Designing a nanobody against a phage baseplate plug protein

The target is a phage baseplate plug family protein from Parasutterella, and the sequence used here may be just one domain of it.

Target sequence: MKTYEIPLNSFAEEFNVEIQGVNYLLRTKWNEPLQEWTLDIGRSENDWLIRNLALVAGENLLQQYEHLKLGFGLIVVTDGDEKADPTETNLGTDSHLIVVTND

Starting nanobody: QVQLVETGGGLVQPGGSLKLSCAASGSTDSIVGRGWYRQAPGKQRELVATMIGHYGYSSEDSVKGRFTISRDNAKNTVYLQMNSLKPEDTAVYYCNAGTRRSRDEDYWGQGTQVTVSS

The site takes in the target's N-terminus, several strands and loops, and a little helix. The nanobody meets it mainly through its complementarity-determining regions, CDR1, CDR2 and CDR3. Numbering runs sequentially along each chain, with no antibody scheme, and residues belong to the nanobody unless marked as the target's.

Every structure and outcome here is computed, and none is measured. Each variant carries one substitution and is compared with the reference, the best design up to that point, which at first is the starting nanobody.

1. Problem: What happens with glycine in place of His54, in CDR2? Solution: The variant ranks about the same, and the reference stays. His54 hydrogen-bonds to target Glu59 through both its backbone and its side chain. Glycine gives up the side-chain bond but keeps the backbone one, which suggests that the imidazole ring adds little.

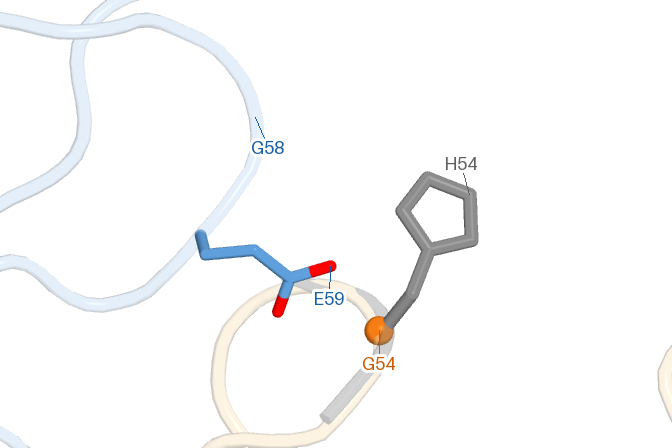
Glycine in place of His54 beside target Gly58 and Glu59, with the old side chain in gray, the new residue in orange and the target's residues in blue. Each close-up shows one of several predicted models, with close polar atoms joined by dashes; the description keeps to bonds found in a majority of the models.

2. Problem: How does the design fare with aspartate in place of Gly33, in CDR1? Solution: It ranks far worse, so glycine stays. Gly33 only grazes target Met1, and with aspartate the complex can no longer be modelled with confidence. There are no reliable new contacts to read, but a plausible inference is that this spot lacks room for a charged side chain that needs water around it.

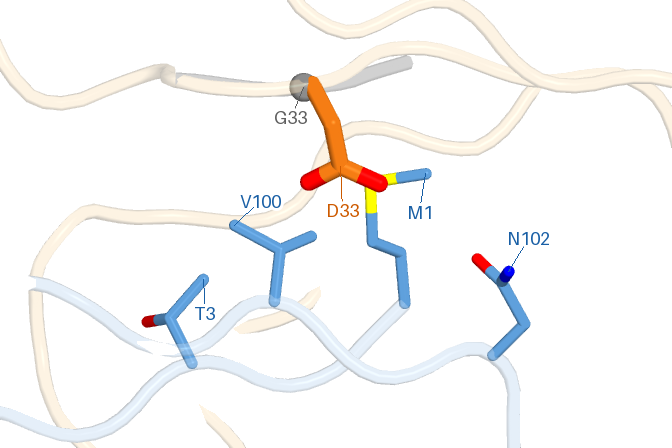
Aspartate in place of Gly33, with the variant overlaid on the earlier design's pose, near target Met1, Thr3, Val100 and Asn102.

3. Problem: What follows from serine in place of Tyr55, in CDR2? Solution: This variant ranks better and becomes the reference. Tyr55 rests against target Glu59 and hydrogen-bonds to it through the backbone. Serine keeps the backbone bond and trades the packing for a side-chain hydrogen bond. A short hydroxyl group probably suits this acidic loop residue better than an aromatic ring does.

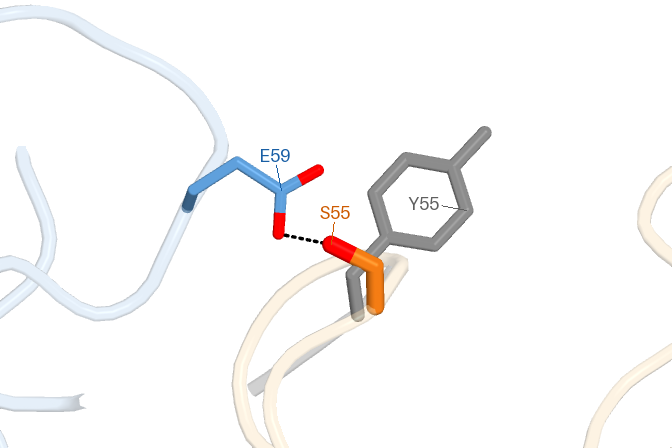
Serine in place of Tyr55, beside target Glu59.

4. Problem: Staying in CDR2, what does aspartate in place of Met51 do? Solution: The result ranks far worse and is set aside. Met51 hardly reaches target Met1, and aspartate has no consistent contact with the target. His54 gains packing against target Gly58, and Asn96 against target Met1, so the contacts do not explain the drop. Methionine may support the nanobody's own fold, where a partly buried charge would be costly.

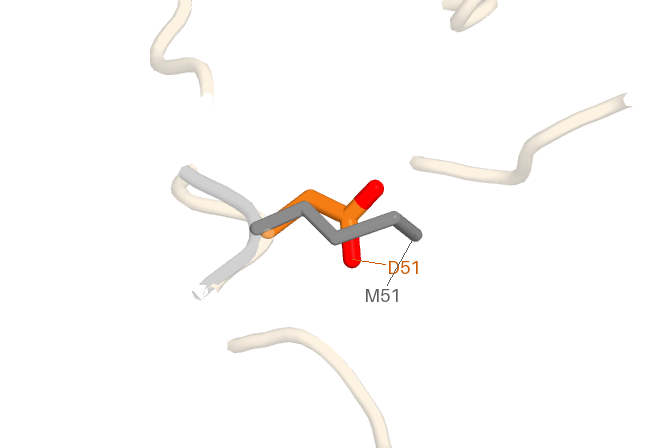
Aspartate in place of Met51, with no target residue near enough to be drawn.

5. Problem: How does leucine in place of Ser102, in CDR3, compare? Solution: It ranks worse, and serine is kept. The backbone of Ser102 hydrogen-bonds to target Thr3, including a main-chain pairing of the kind that joins strands. Leucine instead lies against target Tyr4 and Glu5. Arg101 picks up a backbone bond to target Thr3, but Arg100 loses its packing with target Ile98, and Arg103 with target Tyr4. The larger side chain seems to shift the loop along the target's strand.

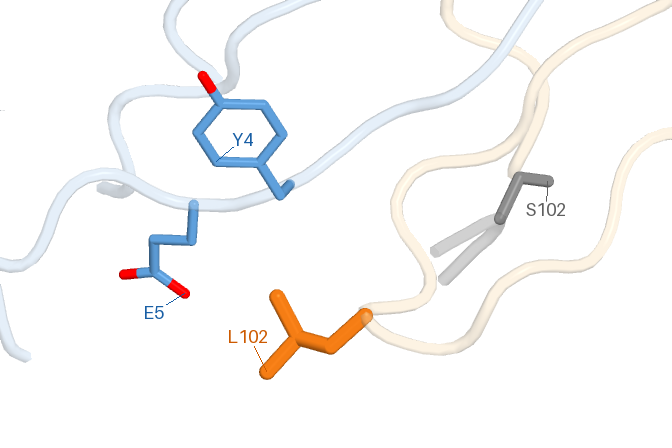
Leucine in place of Ser102, with the old binder overlaid on the new pose, beside target Tyr4 and Glu5.

6. Problem: What comes of leucine in place of Asp29, in CDR1? Solution: The variant ranks far worse, leaving the reference as it is. Asp29 sits near the like charge of target Glu82, so removing it might look helpful. Yet leucine finds no lasting partner on the target, and Ser102 loses a backbone bond to target Thr3. These changes hardly account for so large a fall; perhaps aspartate helps shape CDR1, or leucine is left exposed to water.

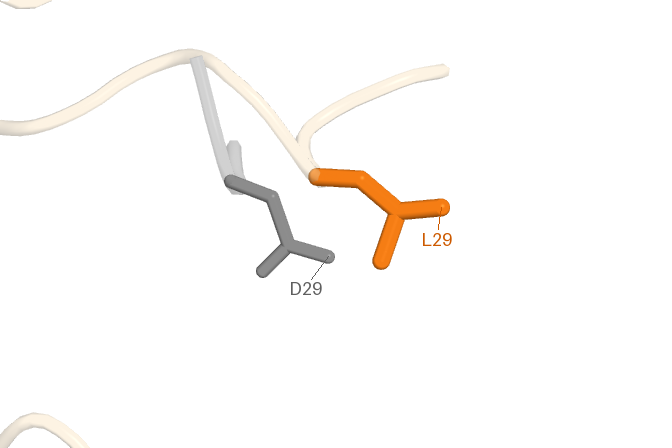
Leucine in place of Asp29, with the old binder overlaid on the new pose and no target residue within drawing range.

7. Problem: What is the effect of phenylalanine in place of Tyr57, in CDR2? Solution: The ranking is essentially unchanged, and tyrosine remains in the reference. Both residues hydrogen-bond to target Gln63 through the backbone. They differ only by tyrosine's hydroxyl group, which appears to be dispensable.

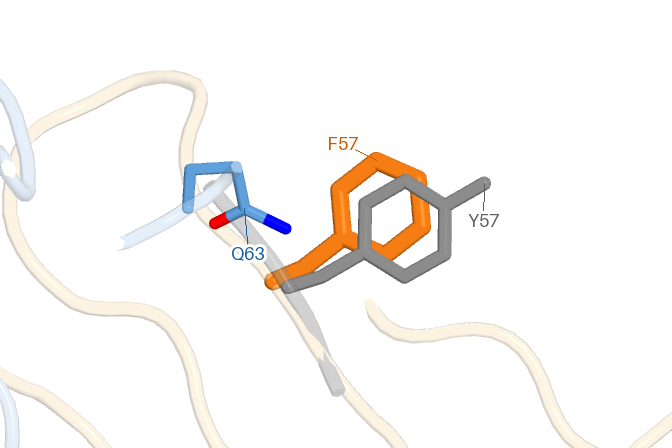
Phenylalanine in place of Tyr57, beside target Gln63.

8. Problem: One position along, how does proline in place of Ser58 fare? Solution: It ranks worse and is dropped. Ser58 lightly brushes target Glu66, while proline makes no persistent contact. Asn96 gains packing with target Met1, but the backbone bonds from Ser55 to target Glu59 and from Tyr57 to target Gln63 disappear. Proline restricts the main chain and has no amide hydrogen, so it probably disturbs the shape that presents these neighbours.

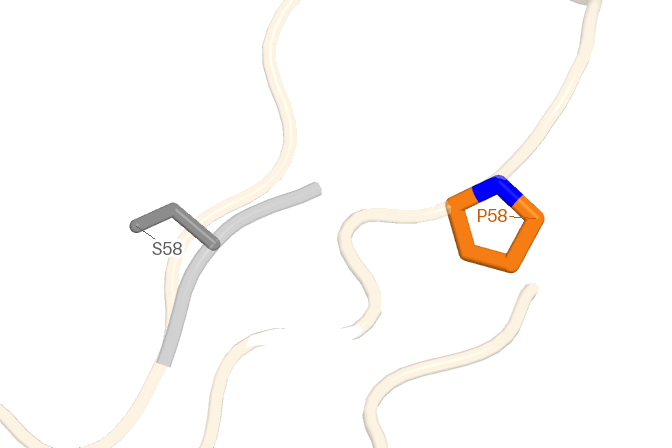
Proline in place of Ser58, with the old binder overlaid on the new pose and no target residue close enough to show.

9. Problem: What happens with serine in place of Tyr57? Solution: The design ranks better, and this variant, with Ser55 and Ser57, is the new reference. The backbone bond to target Gln63 survives, and Ile52 now also packs against target Met1. Serine adds no contact of its own, so the cause is uncertain. Since tyrosine and phenylalanine rank alike, shedding the aromatic ring may be what lets CDR2 settle against the target.

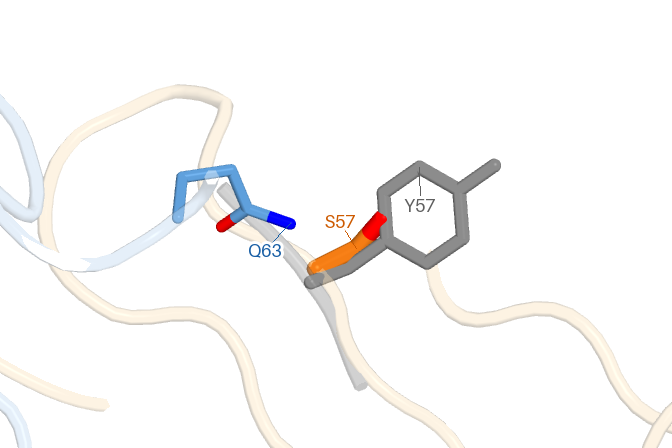
Serine in place of Tyr57, beside target Gln63.

10. Problem: In CDR3, what does serine in place of Glu105 do? Solution: The variant ranks worse, so glutamate stays. Neither residue holds a regular contact with the target, but nearby Arg103 loses its main-chain pairing with target Thr3. Glutamate may help organize this arginine-rich loop from within.

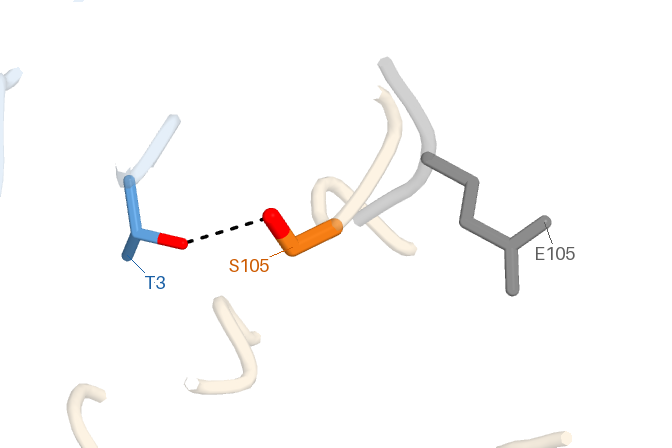
Serine in place of Glu105, with target Thr3 nearby.

11. Problem: How does glutamate in place of the neighbouring Asp106 compare? Solution: It ranks worse, and aspartate is retained. Both acids hydrogen-bond to the backbone of target Met1 and lie against target Met1 and Lys2. With glutamate, Tyr37 also bonds to the backbone of target Met1, but Ile52 loses its packing against that residue and Ser102 loses its bonds to target Thr3. The extra methylene group probably nudges the target's N-terminal segment out of alignment.

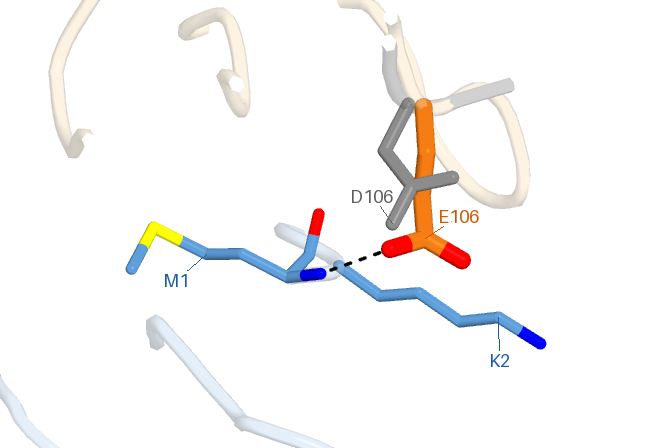
Glutamate in place of Asp106, beside target Met1 and Lys2.

12. Problem: Back in CDR2, what follows from proline in place of Gly56? Solution: This variant ranks worse and is not kept. Gly56 skims target Glu59 and Gln63, and proline skims only the latter. Ser55 gains packing and a hydrogen bond with target Asn60, while Ser57 loses its backbone bond to target Gln63. The loop may depend on a backbone shape that comes easily to glycine.

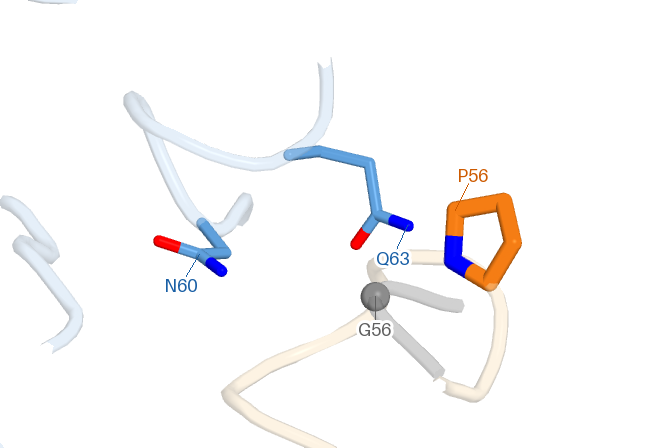
Proline in place of Gly56, near target Asn60 and Gln63.

13. Problem: What about serine in place of Gly53, also in CDR2? Solution: The design ranks far worse, and Gly53 stays. Glycine makes only glancing contact with target Gly58, Glu59 and Ile75. Serine hydrogen-bonds to the backbone of target Gly58 and presses against target Glu59, but Ser58 loses the hydrogen bond it makes to target Glu66 in the reference. Even a small side chain may crowd this spot or strain the turn, outweighing the new contacts.

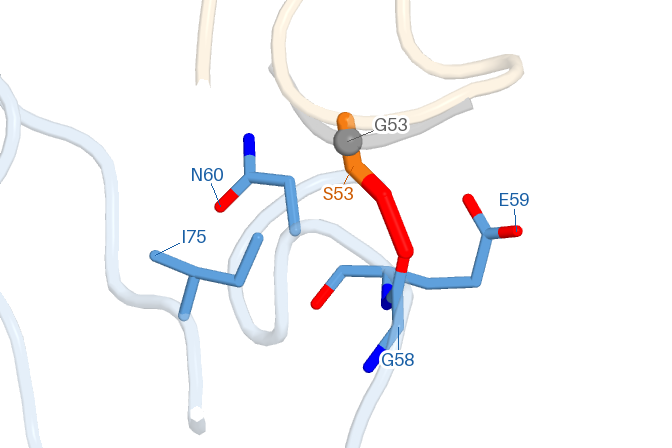
Serine in place of Gly53, among target Gly58, Glu59, Asn60 and Ile75.

14. Problem: How does tyrosine in place of Ile52, in CDR2, fare? Solution: It ranks far worse and is discarded. Ile52 nestles against target Met1, Asn60 and Val100. Tyrosine keeps these partners and reaches target Phe72 and Gly73, while Val32, His54 and Gly56 also gain contacts. In CDR3, however, Ser102 loses its main-chain pairing with target Thr3, and Asp106 its packing with target Lys2. The bulky ring may wedge the partners into a poorer overall fit.

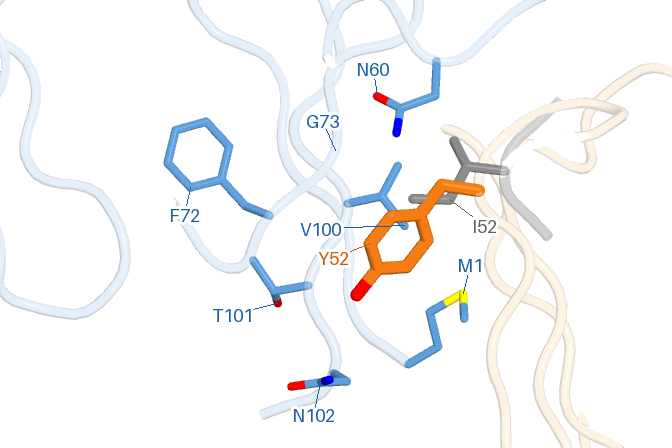
Tyrosine in place of Ile52, among target Met1, Asn60, Phe72, Gly73 and Val100.

15. Problem: What comes of isoleucine in place of Asn96, at the base of CDR3? Solution: The variant ranks worse, so asparagine remains. Asn96 packs against target Met1 and hydrogen-bonds to its backbone, whereas isoleucine can only pack. His54 gains a main-chain bond to target Gly58, but Ile52 loses contact with target Met1 and Ser102 its main-chain pairing with target Thr3. The amide probably helps hold the target's N-terminus in position.

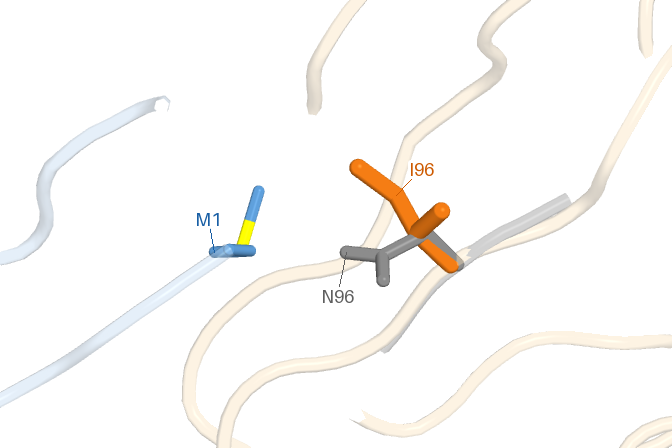
Isoleucine in place of Asn96, beside target Met1.

16. Problem: What is the effect of glutamine in place of Ser57, in CDR2? Solution: The two rank about level, and the reference keeps serine. The backbone bond to target Gln63 persists, as it does with every residue tried here. Glutamine is longer than serine, so smallness alone seems not to be the point; a polar side chain without an aromatic ring appears to be enough.

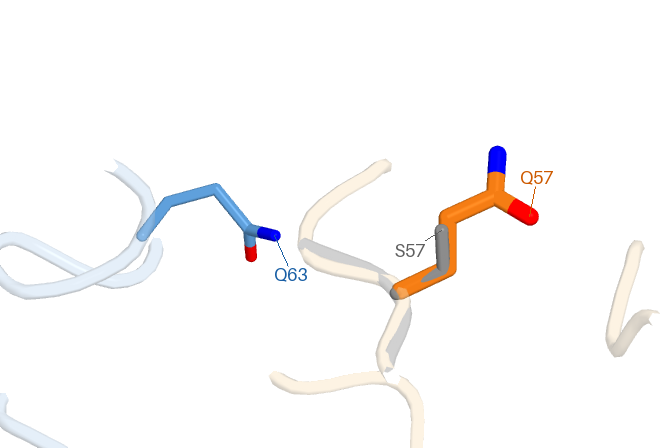
Glutamine in place of Ser57, beside target Gln63.

17. Problem: And glutamine in place of Gly56? Solution: It ranks worse, and glycine is kept. Where glycine only skims target Glu59 and Gln63, glutamine packs against target Gln63, and Asp104 gains a backbone bond to target Lys2. But hydrogen bonds vanish from Ser57 to target Gln63 and from Ser58 to target Glu66, as does the main-chain pairing of Ser102 with target Thr3. Flexible glutamine and rigid proline both cost Ser57 its bond, suggesting that position 56 is best left without a side chain.

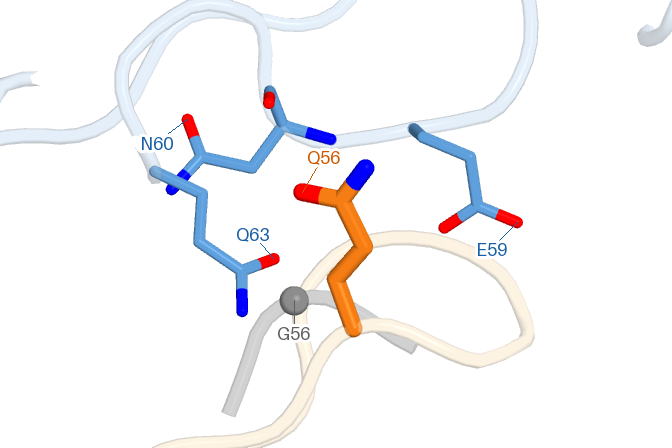
Glutamine in place of Gly56, near target Glu59, Asn60 and Gln63.

The best design overall is variant 9, which carries serine in place of both Tyr55 and Tyr57. It ranks better than the starting nanobody, and its interface is predicted with confidence.

Final nanobody: QVQLVETGGGLVQPGGSLKLSCAASGSTDSIVGRGWYRQAPGKQRELVATMIGHSGSSSEDSVKGRFTISRDNAKNTVYLQMNSLKPEDTAVYYCNAGTRRSRDEDYWGQGTQVTVSS

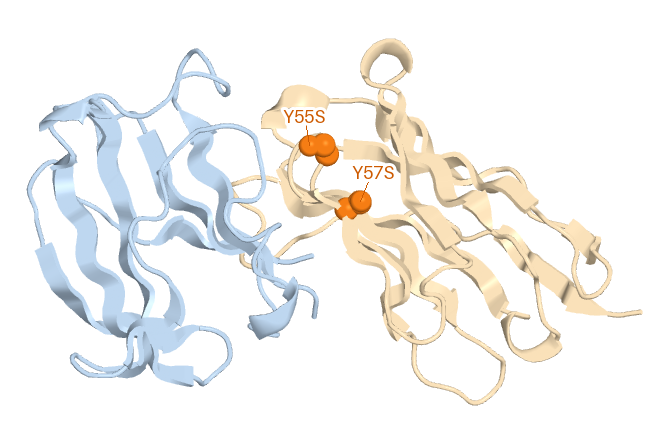
The whole final complex, with the target in pale blue, the nanobody in pale orange and the side chains that differ from the start as orange spheres.

What does this target want from a binder? At its N-terminus, the predictions favor short polar side chains, Asn96 and Asp106, bonding to the backbone of target Met1, with Ser102 and Arg103 pairing main chain to main chain with target Thr3. Next to these, they favor a moderately sized hydrophobic residue, Ile52, against target Met1 and Val100. Val32 rests on target Ile75, and Arg100 lies across target Val77 and Ile98 and forms a salt bridge with target Asp79, though no variant tests either residue.

Along target Glu59, Gln63 and Glu66, the predictions favor a CDR2 rich in hydrogen bonds: serine at 55 and 58, and serine or glutamine at 57, with the side chain at 54 mattering little. They favor keeping glycine at 33, 53 and 56, and keeping Asp29, Met51 and Glu105 despite their scant contact with the target. They weigh against aromatic rings at 52, 55 and 57, proline at 56 or 58, hydrophobic replacements at 96 and 102, a longer acid at 106, and new contacts that come at the expense of the existing backbone hydrogen bonds.